Tuning a nanobody against a PTS EIIA type-2 domain

The target is a PTS EIIA type-2 domain-containing protein from Lactobacillaceae, or possibly one domain of it.

Target sequence: MVKDNLVNLNIHAKTENDVFDYVGNQLISKGYANAGYIEAVKNRENEFPTGLAAPKITLAVPHVDPEFVKSPFIFIGRTENPVKIKQMAINTEIETSNFCFLGIKEGSGQAGLLKNIIYALRNDDFINKLETSRSETELVELYRTYLDKEN

Starting nanobody: QVQLVESGGGVVQAGGSLRLSCAASGSTSNIDGMAWYRQAPGNVRRLVAAIESPFGQTNYEDSVRGRFTISRDNAENTVSLQMNSLKPEDTAIYYCNVYSYLDLFFKNGHSWGQGTQVTVSS

The two are predicted to dock like this:
Amino acid sequence: MVKDNLVNLNIHAKTENDVFDYVGNQLISKGYANAGYIEAVKNRENEFPTGLAAPKITLAVPHVDPEFVKSPFIFIGRTENPVKIKQMAINTEIETSNFCFLGIKEGSGQAGLLKNIIYALRNDDFINKLETSRSETELVELYRTYLDKEN
Amino acid sequence: QVQLVESGGGVVQAGGSLRLSCAASGSTSNIDGMAWYRQAPGNVRRLVAAIESPFGQTNYEDSVRGRFTISRDNAENTVSLQMNSLKPEDTAIYYCNVYSYLDLFFKNGHSWGQGTQVTVSS
Repeated sequence: MVKDNLVNLNIHAKTENDVFDYVGNQLISKGYANAGYIEAVKNRENEFPTGLAAPKITLAVPHVDPEFVKSPFIFIGRTENPVKIKQMAINTEIETSNFCFLGIKEGSGQAGLLKNIIYALRNDDFINKLETSRSETELVELYRTYLDKEN
Repeated sequence: QVQLVESGGGVVQAGGSLRLSCAASGSTSNIDGMAWYRQAPGNVRRLVAAIESPFGQTNYEDSVRGRFTISRDNAENTVSLQMNSLKPEDTAIYYCNVYSYLDLFFKNGHSWGQGTQVTVSS
């Protein structure tokens, strides 16, 4: 679930690996991920990029195999400036400031979250509120609204 | 299982045109994207063009932008690639490809056709 302590709207990063280092250290220190998480998420994103390119917005959905997750989590990240990522499936370079890190132990739970994320990226209400969000509280509530839906 | 059948390849002079077609059949309910890739001798398979359902996006390799057009037609689960102003460097085996985001999320990725040869003579 989306939690108030698993969010940062102003991550200082020049590359996607900088984002993974920052978020990974947060998740490890807070007991959500084990010590292998950072290497695992970098390797998985390199092999299976997770970038989603909607017409008005881009978002990365980094995730790992269940063995690297101690407790289920969603980490909501936004970088100060867009960073380069690769698009899911076709591996083209795109840019994004939006990251939704998933740590779920059950595969069906991740499928439902991915579907909710795709729905949100098609929804003008989500996009407009994401672009205008100025606090971590607003960002958390926005993602809760869309990610807690039944699919 | 998704089955893919490419057609439309052949030999054409530089400056000419070809239209590739790919029909998808079988378990087609979860196709999020359809694409064409190509592989020249001695090279890796590379994306040429993709068309995606969830967001309505098309993507093109830089070298084909403006010359090639990917489309879905009214025939169900058929993707086409209109190739105009063909150059000798477009010579390759062209592969039809389909994918779903869900399958890729779980490392079960793309389905591929057997390929169709395009040869552009100078």

The target's site spans helix, strand and loop. It includes a stretch from Leu52 to Pro55, another from Gln87 to Ile90, and a helical face from Gln110 to Arg122, along with Arg44, His63 and Asp65. The nanobody meets it mainly through CDR2 and CDR3. Numbering is sequential along each chain and follows no antibody scheme.

All structures and binding outcomes here are computed, and none is measured. Each variant adds one mutation to the incumbent, the best design so far, and is compared with it.

1. The Y99G variant's predicted affinity is far lower than that of the incumbent, the starting nanobody. Tyr99 in CDR3 rests against target Ala89 and Ile90, whereas glycine only grazes Ala89. Binder Leu47 and Asn59 also lose Ile90, and binder Glu52 loses its hydrogen bond to target Gln87. A few contacts form elsewhere, but removing the ring appears to unsettle the pocket around Ile90.

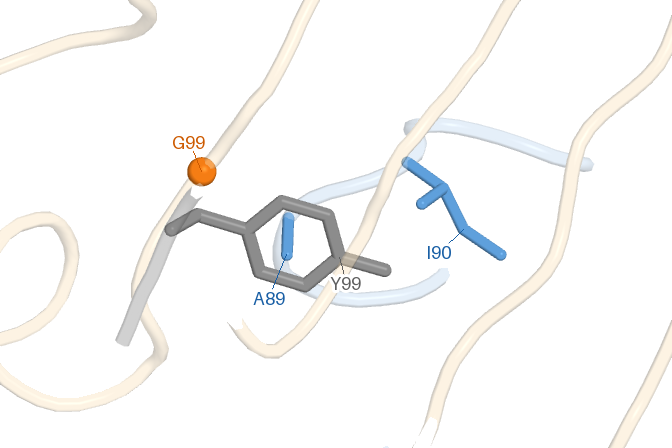
Y99G beside target Ala89 and Ile90, with the old side chain gray, the new one orange and target residues blue, as in all the close-ups. Here and below, any dashes link polar atoms that lie close in one sampled model; some don't hold up in repeat predictions, and the text doesn't count them.

2. For L102K, the computed result is approximate parity with the incumbent. Leu102 in CDR3 lies against target Ala111, Leu114 and Lys115, while lysine only brushes the first two. This packing seems to contribute little, and the incumbent stays.

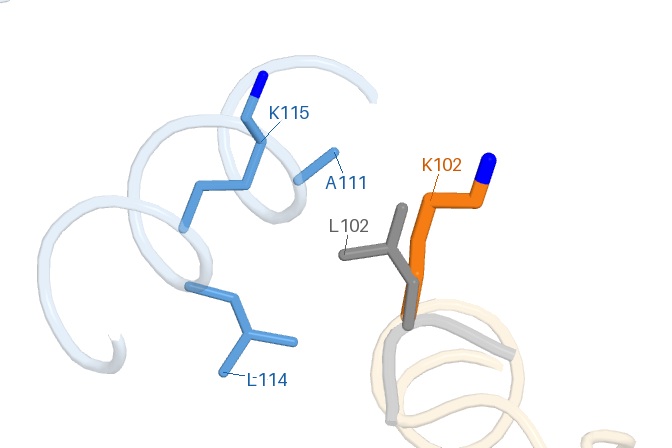
L102K with target Ala111, Leu114 and Lys115.

3. The predicted consequence of K107D is roughly preserved binding. Lys107 in CDR3 forms a salt bridge with target Asp65 and touches Phe48 and Arg44, whose positive charge it shares. Aspartate makes no lasting contact. Losing an attraction and a repulsion together may cancel out, or neither may matter much. The incumbent keeps its lysine.

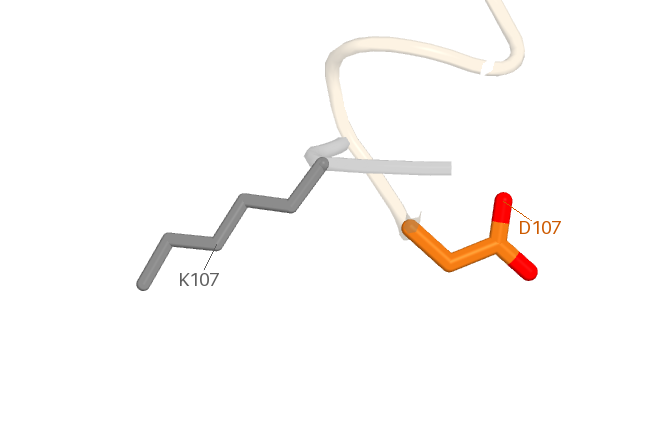
K107D with the old binder laid onto the new pose and no target residue close enough to draw.

4. For the A50G variant, modelled binding deteriorates. The methyl group of Ala50 in CDR2 touches target Ile90, and glycine has nothing to put in its place. Binder Gln57 also loses a hydrogen bond to the backbone of target Ala53. Even a small side chain can be useful filling, though glycine's flexibility may contribute to the loss.

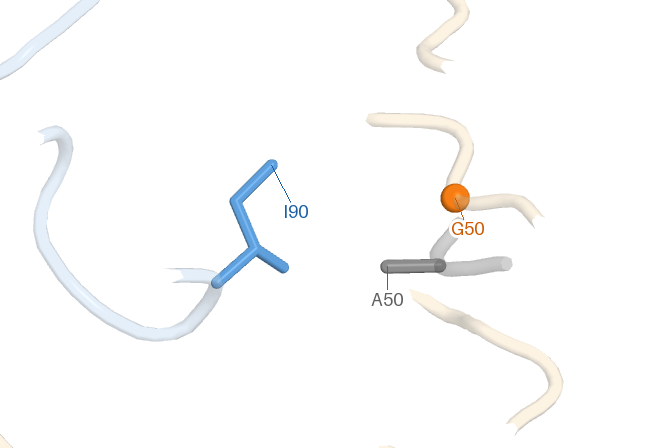
A50G next to target Ile90.

5. Y99V reads as a large loss in predicted affinity. The variant cannot be placed on the target with confidence, so there are no new contacts to interpret. Since both glycine and valine fall short, the position probably needs tyrosine's reach and flat ring against target Ala89 and Ile90.

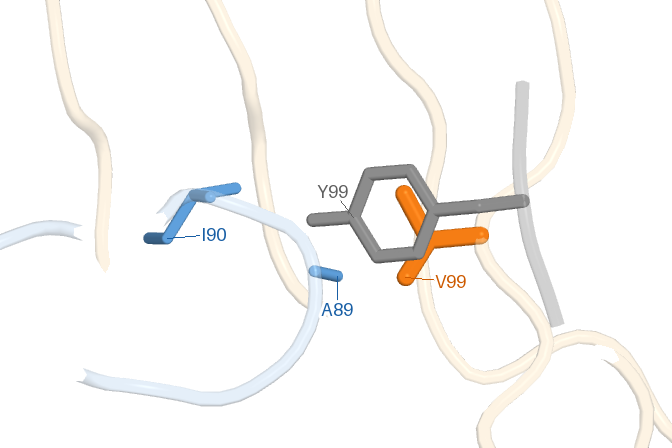
Y99V with target Ala89 and Ile90.

6. With F105Q, predicted binding stays about where it is. Phe105 in CDR3 nestles among the target's Val61, His63, Leu102, Gln110 and Leu114, and its backbone hydrogen-bonds to Arg44 and His63. Glutamine keeps the backbone bond to Arg44 and uses its side chain to bond to Arg44, His63 and the Pro49 backbone, while touching Met88 and Leu114. Neighboring contacts shift too. The spot seems to accept polar and nonpolar groups alike, and the incumbent stays.

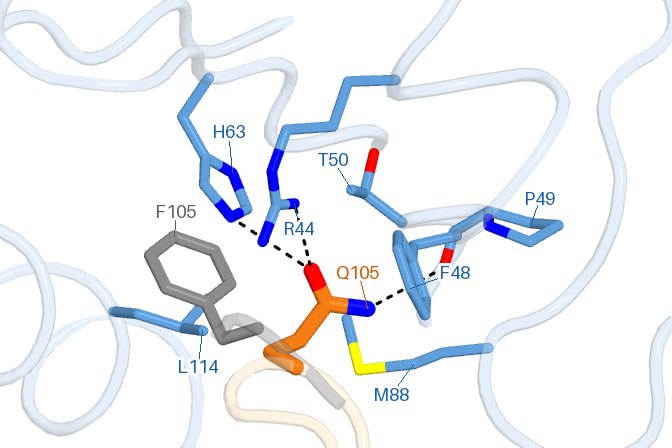
F105Q among target residues including Arg44, Pro49, His63, Met88 and Leu114.

7. The K107H variant's computed affinity is about the same as the incumbent's. Histidine retains only target Phe48, giving up both the Asp65 salt bridge and the closeness to Arg44. Binder Gln57 and Phe105 each lose a hydrogen bond as well. The salt bridge again looks dispensable, but nothing is gained by replacing the lysine.

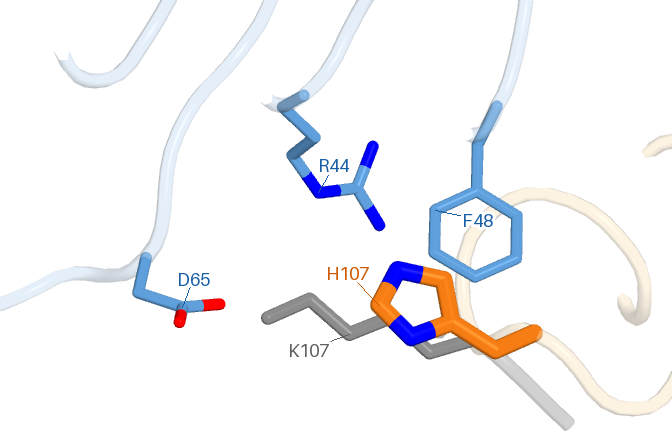
K107H near target Arg44, Phe48 and Asp65.

8. For F106W, the prediction is near parity with the incumbent. Phe106 in CDR3 covers target Gly107, Gln110 and Ala111, whereas tryptophan sits against target Ile104 and Gln110. The larger ring apparently trades one patch for a comparable one, and it is not adopted.

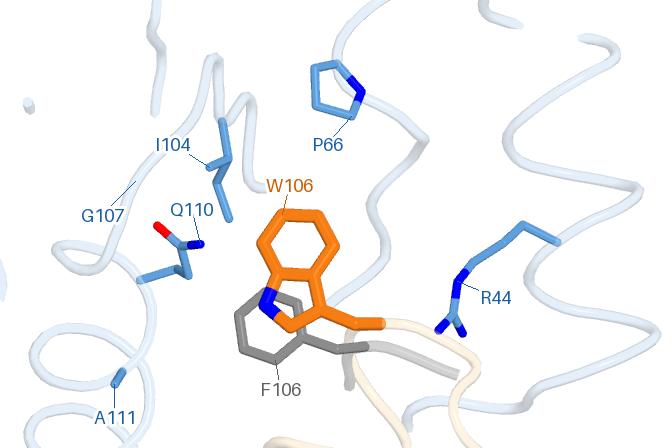
F106W with target residues including Ile104, Gly107, Gln110 and Ala111.

9. The expected consequence of F105I is largely preserved binding. Isoleucine touches only target Ala111 and Leu114, without phenylalanine's wider packing or its backbone hydrogen bonds. Together with F105Q, this suggests that the ring is replaceable: a residue with many contacts need not be a hot spot. Phe105 remains.

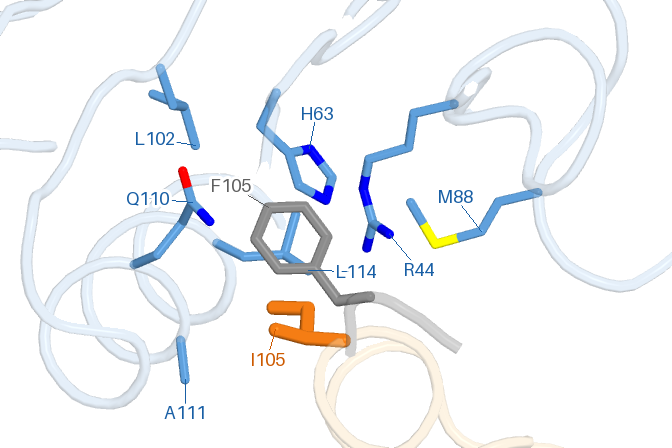
F105I among target residues including Arg44, His63, Ala111 and Leu114.

10. For the L104E variant, predicted binding improves. Leucine and glutamate at this CDR3 position both lie against target Met88 and Ala89, and the only other difference is that binder Phe105 loses target Val61. The contacts do not explain the gain. A carboxylate may suit a partly exposed position better, but no new salt bridge appears. This variant becomes the incumbent.

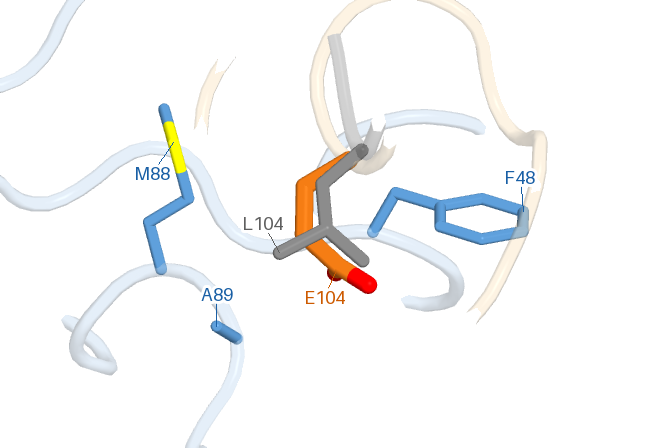
L104E beside target Phe48, Met88 and Ala89.

11. K107G, made on the new incumbent, reads as no real difference in predicted affinity. Glycine forfeits the salt bridge to target Asp65 and only skims Arg44 and Phe48. Binder Phe105 regains target Val61, while binder Phe106 loses target Gln110. Even removing this side chain altogether seems to cost little, and the incumbent stands.

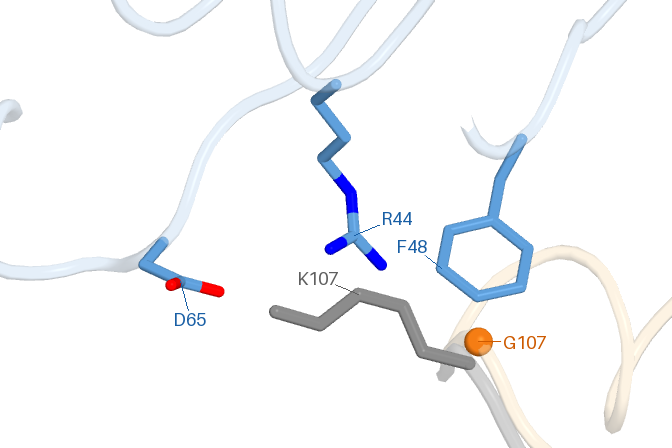
K107G with target Arg44, Phe48 and Asp65.

12. With E52Y, computed binding drops sharply. Glu52 in CDR2 hydrogen-bonds to target Gln87, while tyrosine loses that bond and makes only glancing contact with target Ala53. The missing bond, the missing charge or a poor fit for the bulky ring could be responsible, and this variant cannot separate them.

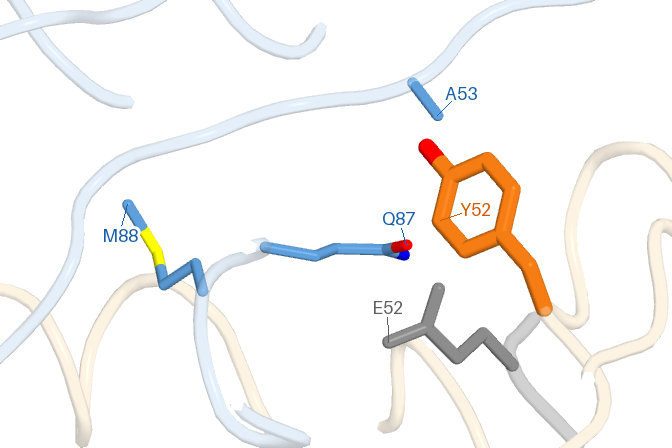
E52Y near target Ala53, Gln87 and Met88.

13. The F55D variant's predicted affinity is lower than the incumbent's. Phe55 in CDR2 bridges target Leu52, Ala53 and Ala54 on one side and the helix residues Ile118, Leu121 and Arg122 on the other. Aspartate gives up all of these and just reaches target Pro55. It does not pair with Arg122, which suggests that this mostly greasy recess needs nonpolar bulk more than a complementary charge.

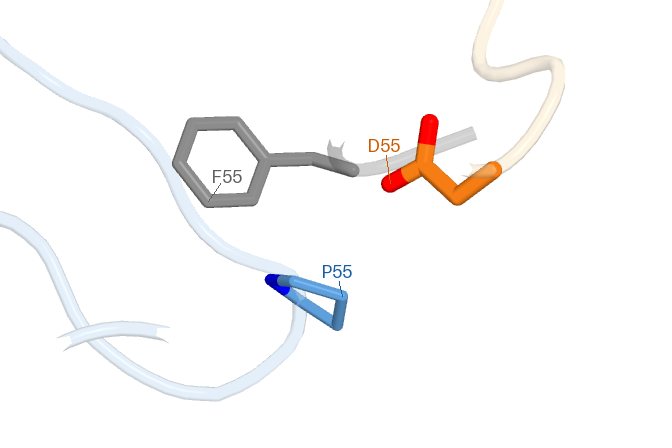
F55D near target Pro55, with the old binder laid onto the new pose.

14. For Q57M, the modelled result is a gain over the incumbent. Gln57 in CDR2 hydrogen-bonds to the backbone of target Ala53 and Ala54, whereas methionine lies across target Ala54 and Pro55. Hydrogen bonds must repay the cost of shedding water, so nonpolar contact may be the better bargain on this surface. Binder Glu52 also loses its bond to target Gln87, hinting that E52Y suffers from more than the loss of that bond. Q57M joins L104E in the incumbent.

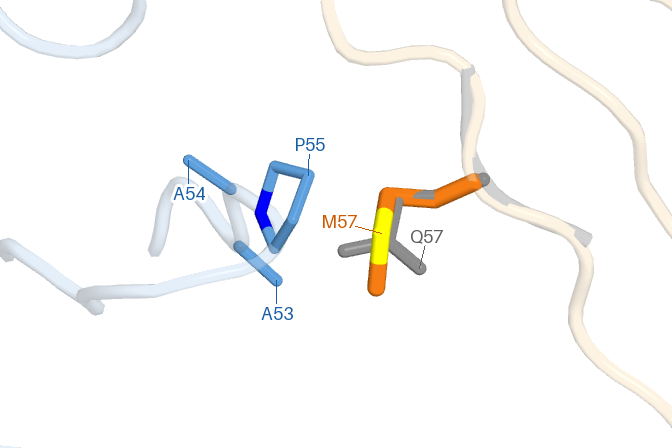
Q57M against target Ala53, Ala54 and Pro55.

15. The predicted consequence of Y101I is greatly weakened binding. Tyr101 in CDR3 spans target Leu52, Met88 and Ile118, but isoleucine reaches only the last two. Binder Phe55 also loses Leu52, although binder Glu52 recovers its bond to target Gln87. Hydrophobicity alone seems insufficient in this pocket.

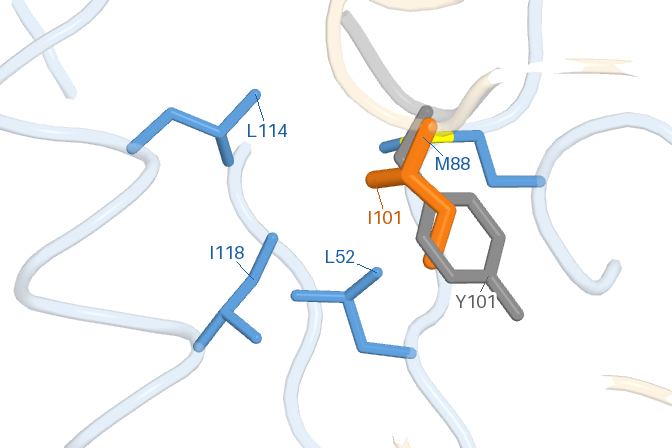
Y101I among target Leu52, Met88, Leu114 and Ile118.

16. For K107G, now tried alongside both L104E and Q57M, computed binding persists essentially unchanged. As before, the salt bridge to target Asp65 disappears, contact with Arg44 and Phe48 becomes faint, and binder Phe105 picks up target Val61. The position's tolerance carries over to this background, and Lys107 stays.

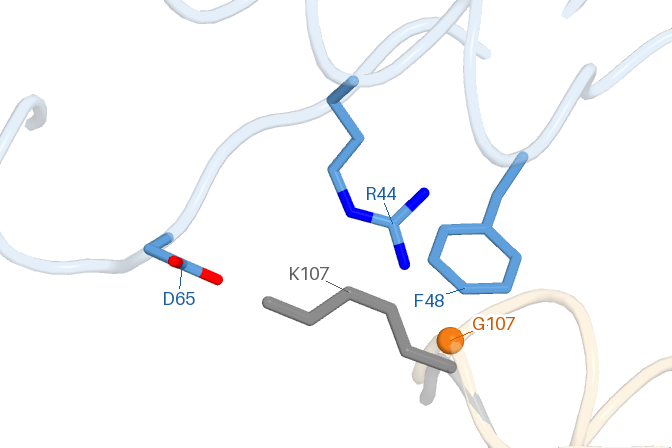
K107G in the Q57M background, with target Arg44, Phe48 and Asp65.

17. Y101T reads as a large loss in predicted affinity. Threonine, like isoleucine, keeps target Met88 and Ile118 but misses Leu52. Binder Phe55 slips from target Leu52 and Ile118 toward Pro55, and the backbone of binder Pro54 loses its hydrogen bond to target Arg122. A hydroxyl on a short side chain appears to be no substitute for tyrosine, whose ring may also brace CDR2.

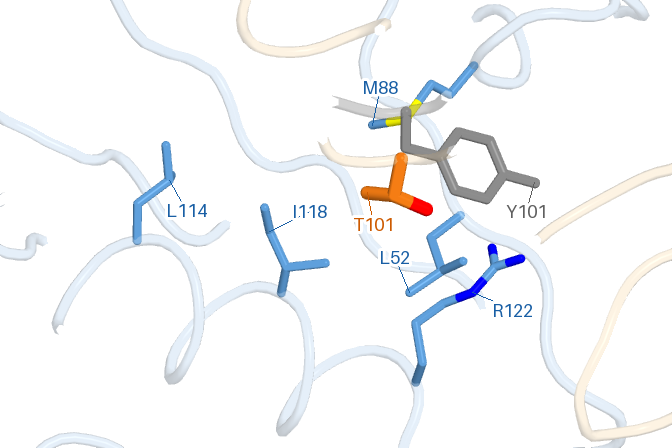
Y101T with target Leu52, Met88, Leu114, Ile118 and Arg122.

18. With Y101E, expected binding falls steeply. Glutamate reaches the same target residues as tyrosine, Leu52, Met88 and Ile118, but puts a charge among nonpolar groups. The bond from binder Pro54 to target Arg122 is lost, as is the contact of binder Leu47 with target Ile90. All three replacements at this position also separate binder Phe55 from target Leu52, suggesting that the ring both fills the pocket and supports its neighbor.

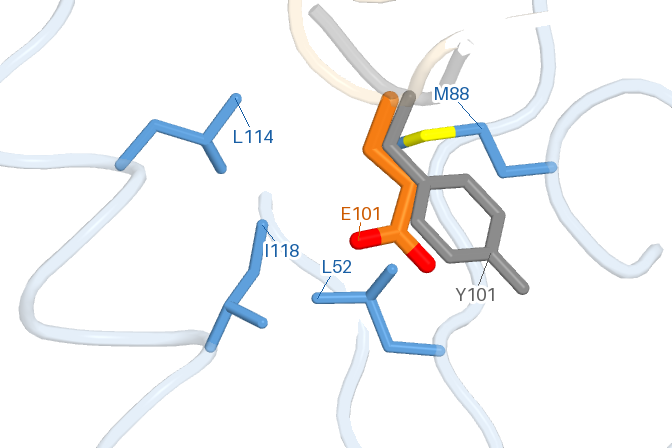
Y101E among target Leu52, Met88, Leu114 and Ile118.

The best design overall is variant 14, carrying Q57M and L104E. Its predicted binding is far better than that of the starting nanobody, and its interface is modelled with confidence.

Final sequence: QVQLVESGGGVVQAGGSLRLSCAASGSTSNIDGMAWYRQAPGNVRRLVAAIESPFGMTNYEDSVRGRFTISRDNAENTVSLQMNSLKPEDTAIYYCNVYSYLDEFFKNGHSWGQGTQVTVSS

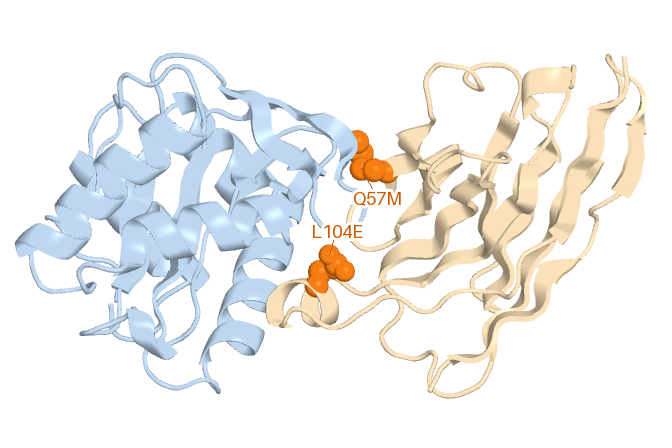
The whole final complex, with the target pale blue, the binder pale orange and the changed side chains, Met57 and Glu104, as orange spheres.

The predictions favor a binder that covers two nonpolar regions of this target. Target Ala89 and Ile90 want a large ring at binder position 99, with the methyl group of Ala50 beside it. The surface formed by target Leu52, Met88 and Ile118 is best served by binder Tyr101, with Phe55 extending the cover toward target Leu121 and Arg122. Methionine is preferred over glutamine at binder position 57, against target Ala54 and Pro55, and glutamate over leucine at 104, for reasons that remain unclear.

Binder positions 102, 105, 106 and 107 tolerate the mutations tried without rewarding them. The changes the predictions disfavor are shrinking either tyrosine, reducing Ala50 to glycine, putting an acid at 55 or 101, and replacing Glu52 with a bulky tyrosine.